# Minibinder variants against a glycerol uptake operon antiterminator

The target was the glycerol uptake operon antiterminator regulatory protein from Gammaproteobacteria.

Target sequence: MFLNNTIIPSVRKYRHFEQALACPSEYVLLSEANIGNLQSLIGKCHQSGKKVLIHLELLGGFKPDQSGISLLKNYYKVDGVISSNLSALRFAKKEGLLTIFRVLLIDSRSLDQSIDIVKHNPPDAIEILPAEYACQCLELISRNLKGFDVMFIAGGFVKRKYLVDKIFHAGFKGITTSEPGLW

Starting binder sequence: GRKGLLFFDDNPRAGELGRRLIALALDADADDDETERVLSELYDASPDKGVFLYFAAVLAVNFFTDRFRRVYLRWLRRNGFTAEYEEVANN

Predicted structure:
């Protein structure tokens, strides 16, 4: 997925869109898109040589069933999806989309369940949130997933450079952030 | 280690409510009144109110449906969390 440690711009404001297209990341994450503007935004990303990731839960007007995922792949030409919805990720994997499973750190039981889910249906990557707590958990998570070809990304409230440095030092390969100053 | 590492590790009731709140936050068709009820119950059950507010903000900004963000903003306003309201509304 990534050759080097990568900061993925998460575009939440249209005014930042051009800055995201100019940044080094191969990927752009569209976090405030809807089915009405998605095709135009993806076209502009692809013209700039960027691959497009979508948060399924944040995509306005969209239903993440089998038909919906097929439209994302085949009509809209999305490159990958981020979600906590396991059936949607299964459909996306069948369509050849990049799959990123979102893990929210709430308690050890939920984390254990998420680890078991990954073992049964490995995604291409796991995004662990919130990023500040994700650093404390990566060693445990990666140890439990030893032997699985899964990349680790951190996200959620990454607003300061010191946290970017801490995340990469912990061993994450990717960071999602909506702060243009960090791109 | 593991004990006390995550938000609700030492509070089984808060952990259950937190999992319920995540499910509600990810469901665009979930009931608004139930969502607000679970927010209040988790807030009351949380020994560290600041940790709860951070957790709910992560859901509202990074996991939410449009519905959950709207319900959480309404809950913050009704409960007088002005600074937290502005943080969520501006992200």

All structures and binding outcomes here came from a computer model of the interface, and none was measured.

## The N-terminal loop, helix 3 and the C-terminus

Phe55Ile, in binder helix 3, left computed binding about the same as in the starting design. The phenylalanine had rested against target Leu104 and Ile106, whereas isoleucine only grazed Ile106. Binder Phe7 also lost its contacts with target Ile106 and Pro130, at no evident cost. The starting design remained the current lead.

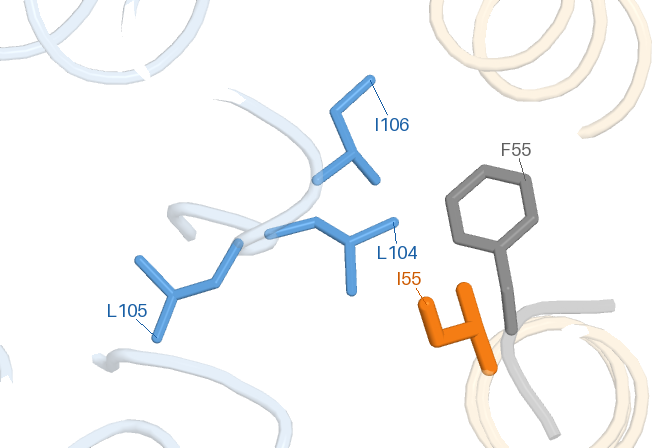
Phe55Ile, with the old side chain in gray, the new one in orange, and target Leu104, Leu105 and Ile106 in blue. Throughout, dashed lines are the polar contacts of just the one model drawn; the text counts only contacts that most of the models share.

The design carrying Phe8Trp, in the binder's N-terminal loop, ranked level with the current lead. Both residues made a backbone hydrogen bond to target Ile106, and the larger indole added packing against it. The useful contact here was probably the one made by the main chain.

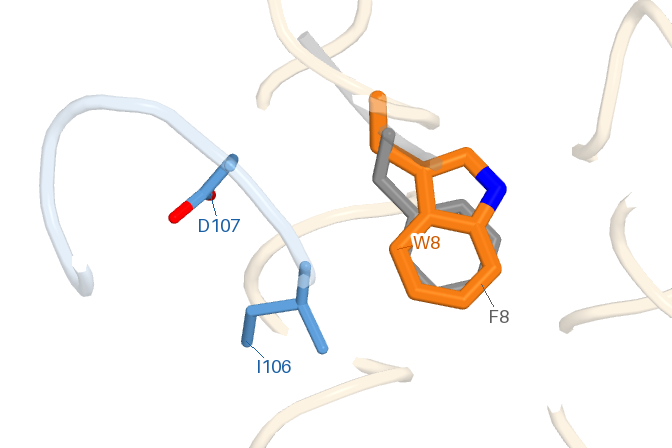
Phe8Trp beside target Ile106 and Asp107.

Phe7Leu, one position earlier, made no appreciable difference to predicted binding. Leucine kept the backbone hydrogen bond to target Ile106 and still touched Ile106 and Tyr133, but no longer reached Leu105 or Pro130. The full aromatic ring therefore seemed dispensable.

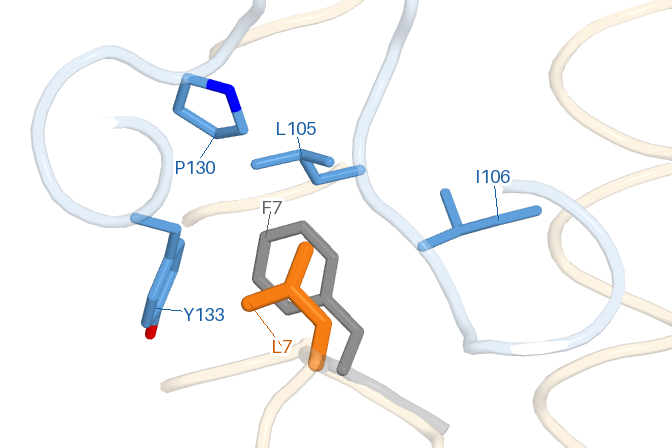
Phe7Leu among target Leu105, Ile106, Pro130 and Tyr133.

At the binder's C-terminus, Asn91Tyr left the ranking essentially unchanged. Hydrogen bonds to target Arg12 and Lys159 gave way to packing against those two residues and Phe157, apparently an even exchange.

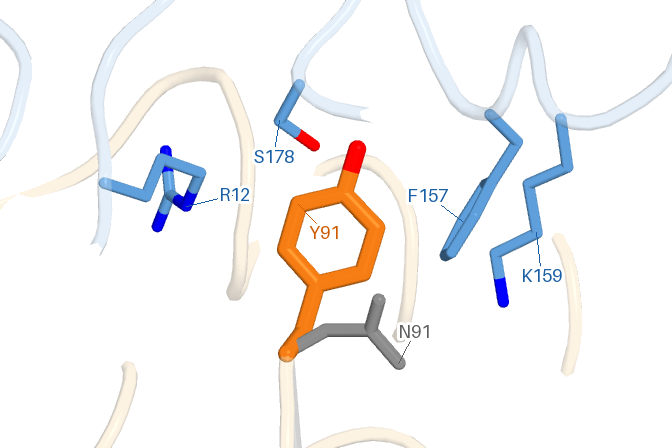
Asn91Tyr near target Arg12, Phe157 and Lys159.

Computed binding went up with Phe7Pro, and this design became the current lead. Proline touched target Ile106 and Tyr133 but gave up Leu105, Pro130 and the backbone hydrogen bond to Ile106. Binder Leu5 gained a backbone hydrogen bond to target Gln136, although that had also appeared in designs that ranked no better. Because leucine had packed against the same two residues without benefit, the gain may have come from proline restricting the loop to a suitable shape.

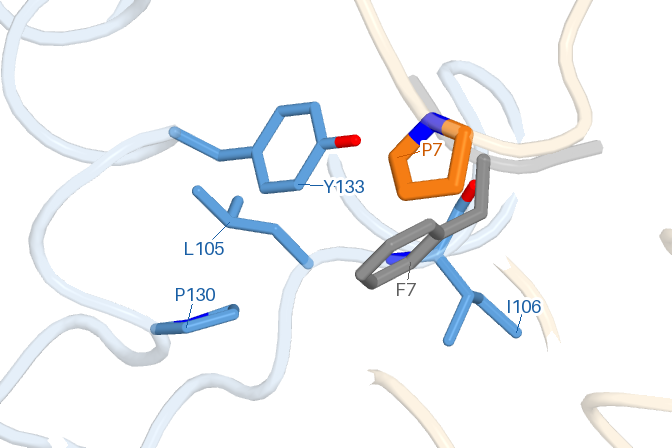
Phe7Pro with target Leu105, Ile106, Pro130 and Tyr133.

Asn91Asp ranked about the same as the new lead and was not kept. The terminal residue traded a backbone hydrogen bond to target Arg12 for a salt bridge with Lys159, while binder Leu5 lost its contacts with target Gln136. A charge pair at a potentially mobile chain end may have been worth little.

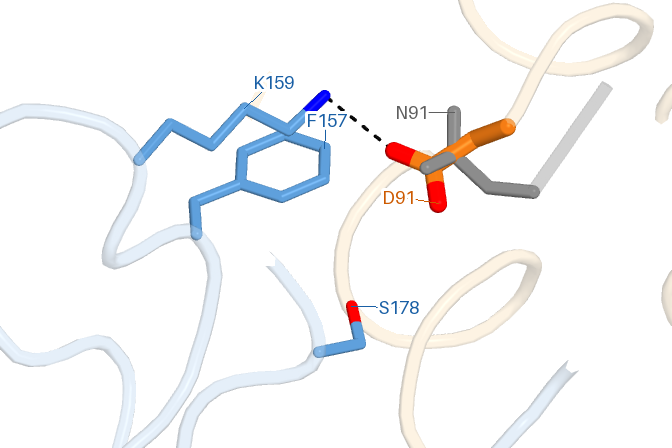
Asn91Asp near target Phe157, Lys159 and Ser178.

With Val61Glu in helix 3, computed binding held steady. Glutamate preserved valine's backbone hydrogen bond to target Arg12 and its contact with Phe157, and added a salt bridge to Lys159. The cost of drawing charged groups out of water may have offset their attraction.

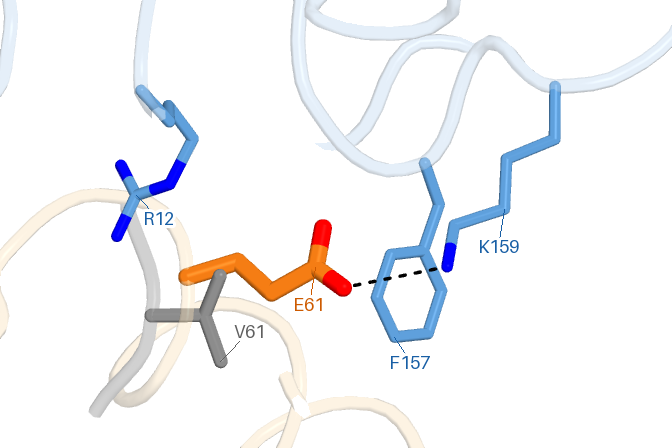
Val61Glu facing target Arg12, Phe157 and Lys159.

## Helix 1 and the surface around target Ile106

Ile22Ala, in binder helix 1, produced a far better predicted binder, which became the current lead. Isoleucine had pressed against target Leu104 and Ile106, and alanine scarcely reached either. In the binder's loop, Leu6 gained contact with target Ser108, and Pro7 with target Leu105. Binder Arg19 lost a hydrogen bond to target Ser110, and binder Phe63 left target Leu129. The contacts alone did not explain so large a gain, but the branched side chain may have crowded this surface and kept the loop from settling.

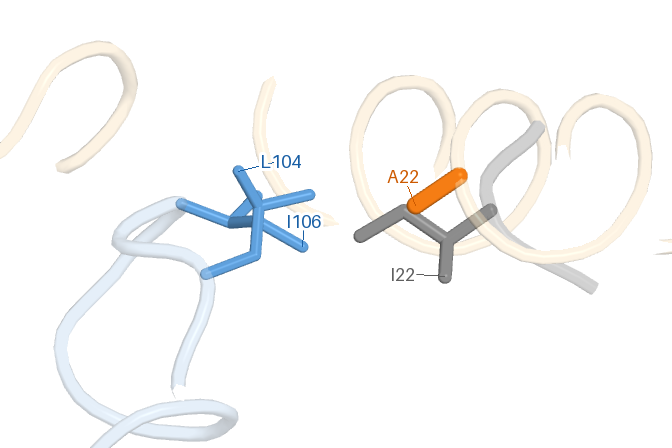
Ile22Ala opposite target Leu104 and Ile106.

One helical turn away, Gly18Glu sent computed binding sharply down and was discarded. Glycine had only brushed target Ile106, whereas glutamate lay against it. Binder Pro7 lost its contacts with target Leu105 and Ile106, and a new salt bridge between binder Arg2 and target Asp112 did not rescue the design. A bulky, charged group on this nonpolar surface probably disturbed the loop, consistent with the preference for a small side chain at position 22.

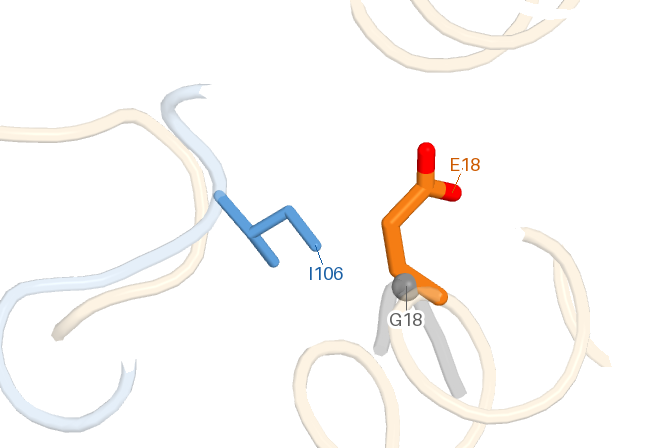
Gly18Glu next to target Ile106.

The Arg19Ser design, also altered in helix 1, ranked on a par with the current lead. Arginine had touched target Ile106 and Ser110 and formed a salt bridge with Asp107, but also sat near the positive charge of Arg109. Serine replaced all of this with a hydrogen bond to target Arg109. Lost attraction and relieved repulsion may have roughly cancelled.

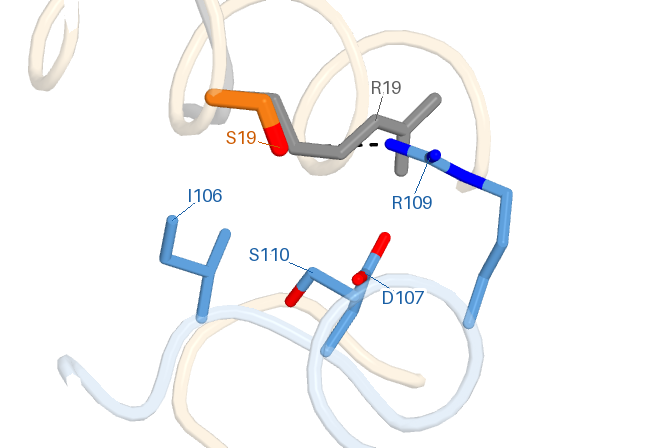
Arg19Ser with target Ile106, Asp107, Arg109 and Ser110.

## Helix 3 and the loop around target Phe157

Asn62His, in binder helix 3, neither raised nor lowered computed binding appreciably. Histidine retained the backbone hydrogen bond to target Arg102 and the contact with Gly156. It also reached target Phe157, but that extra packing brought no evident advantage.

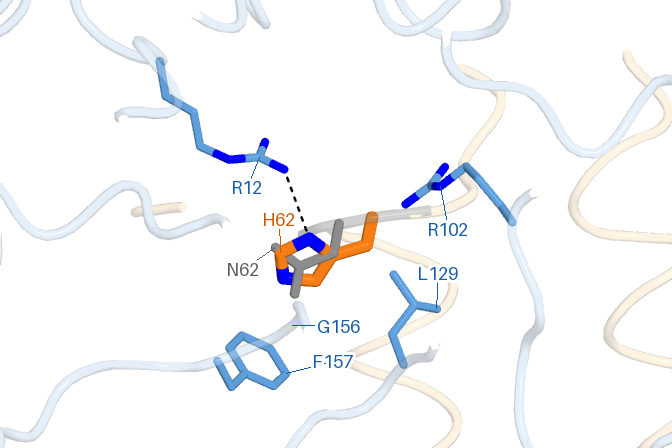
Asn62His among target Arg102, Gly156 and Phe157.

Val61Glu, now made in the lead carrying Pro7 and Ala22, again left the ranking about where it was. The salt bridge to target Lys159 returned alongside the existing Arg12 and Phe157 contacts, and binder Phe63 regained target Leu129. Together with Asn91Asp, this suggested that pairing a charge with target Lys159 offered little.

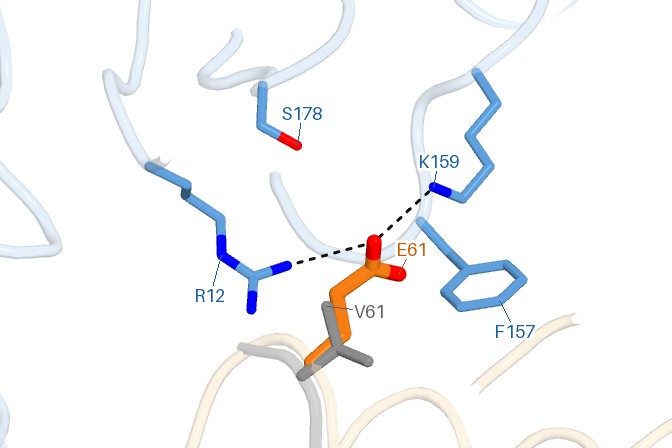
Val61Glu beside target Arg12, Phe157, Lys159 and Ser178.

The Asn62Asp design ranked better and took over as the current lead. Aspartate kept the contacts with target Arg102 and Gly156 and added a hydrogen bond to the backbone of Phe157. Elsewhere, binder Arg2 formed a salt bridge with target Asp112, binder Tyr54 bonded to the backbone of target Glu132, and binder Ala57 lost contact with target Phe157. A carboxylate is a strong acceptor for a backbone NH, which may explain its advantage over both asparagine and histidine.

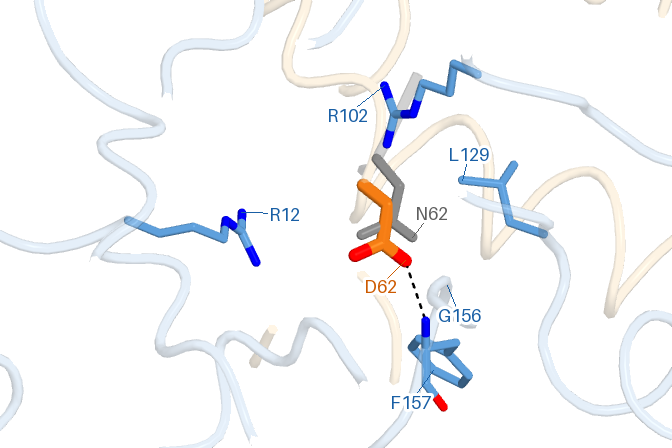
Asn62Asp with target Arg102, Gly156 and Phe157.

## The binder's loops and helix 5

Leu6Phe, in the N-terminal loop, gave a poorer predicted binder, so leucine stayed. Leucine had nestled among target Leu105, Asp107, Ser108, Leu111 and Cys137. Phenylalanine touched all of these and Ile106 as well, but packing was lost between binder Asp9 and target Ser108, and between binder Asn91 and target Lys159. The rigid ring may have been too large for the site despite its wider reach.

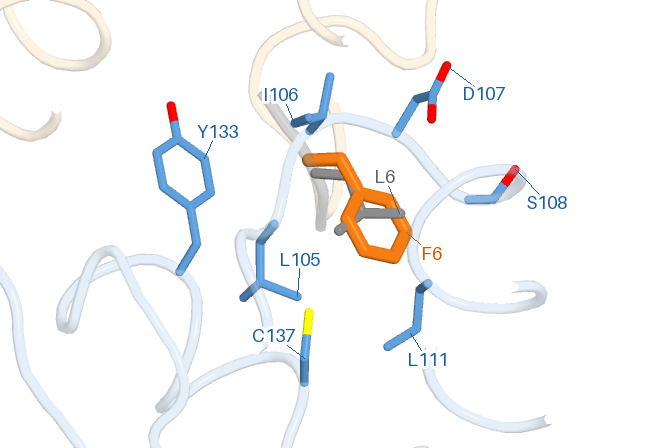
Leu6Phe among target Leu105, Ile106, Asp107, Ser108, Leu111 and Cys137.

In the loop after helix 3, Phe64Tyr had little effect on computed binding. Phenylalanine had lain against target Arg12 and Leu58, whereas tyrosine formed a hydrogen bond to Arg12. That target arginine also gained a salt bridge with binder Asp62 and was no longer close to the like charge of binder Arg69. These polar gains may only have balanced the lost packing.

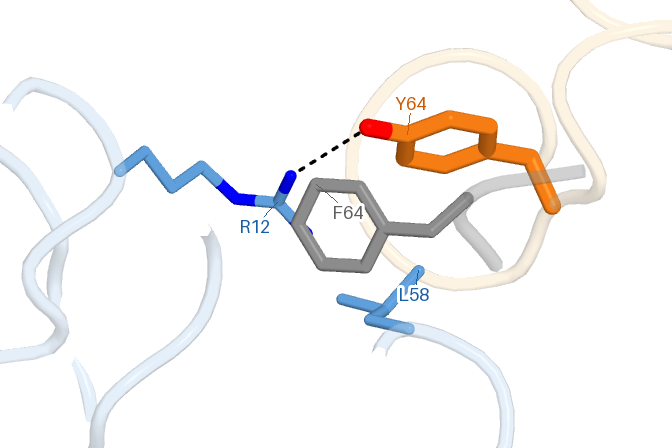
Phe64Tyr near target Arg12 and Leu58, with the old binder laid onto the new pose.

Phe64Gly raised computed binding and was carried forward in the current lead. Glycine gave up the packing against target Arg12 and Leu58 and bonded to Arg12 through its backbone, while binder Arg19 regained its hydrogen bond to target Ser110. Binder Arg69 again moved clear of target Arg12, but that had not sufficed with tyrosine. The difference may have been glycine's small size and conformational freedom, which could let the main chain approach the target.

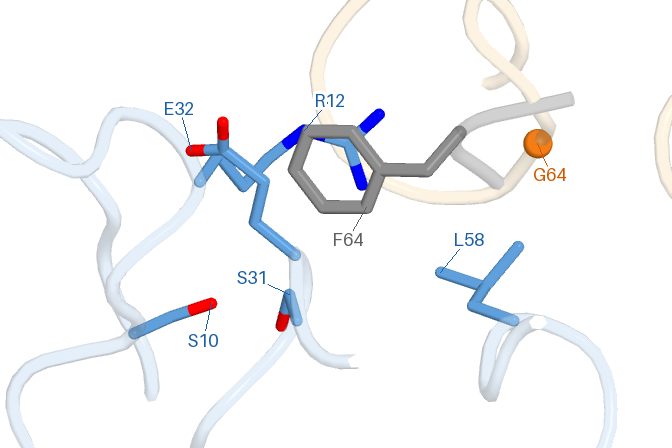
Phe64Gly with target Ser10, Arg12, Ser31, Glu32 and Leu58.

Glu87Asp, in binder helix 5, ranked much the same as the current lead and was not adopted. The shorter acid still touched target Phe157. Binder Asn91 lost its own contact with that ring, and binder Asp9 came near the like charge of target Asp107, with no clear penalty.

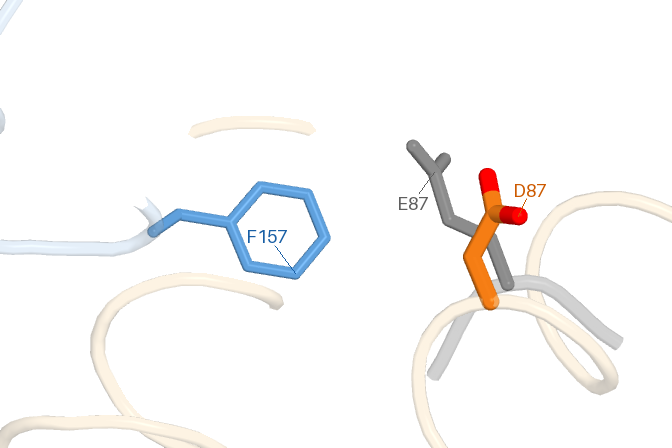
Glu87Asp beside target Phe157.

## The interface as a whole

The best design combined Phe7Pro, Ile22Ala, Asn62Asp and Phe64Gly. It ranked far better than the start, and its interface was predicted with confidence.

Final binder sequence: GRKGLLPFDDNPRAGELGRRLAALALDADADDDETERVLSELYDASPDKGVFLYFAAVLAVDFGTDRFRRVYLRWLRRNGFTAEYEEVANN

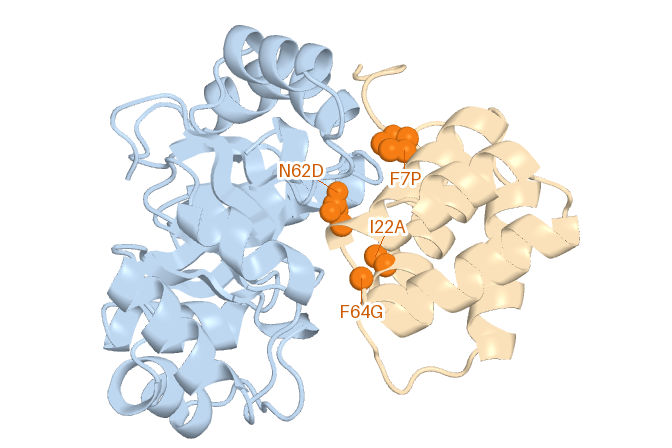
The final complex, with the target in pale blue, the binder in pale orange and the side chains that differ from the start as orange spheres.

The predictions favored a binder loop lying closely along target residues 105 to 108. Binder position 6 was better served by leucine than by phenylalanine, and position 7 by proline. Position 8 supplied a backbone hydrogen bond to target Ile106, and binder Asp9 bonded to target Ser108. On helix 1, small residues were strongly preferred where they faced target Ile106: glycine at 18 and alanine at 22.

Along helix 3, binder Tyr54, Phe55, Val58, Leu59, Val61 and Phe63 covered a largely nonpolar surface that included target Leu104, Pro130 and Phe157, although most of these positions were not varied. The model favored aspartate at 62, which in the final complex bonded to the backbone of target Phe157 and to Ser178. It also favored glycine at 64, whose main chain engaged target Arg12.

The changes to avoid, by these predictions, were bulk at 22, a large charged residue at 18 and a phenyl ring at 6. New salt bridges to target Lys159 and larger aromatics at binder positions 8 and 91 brought no clear gain. Overall, the modelled interface appeared to reward an uncrowded fit and well-placed hydrogen bonds more than added side-chain contact.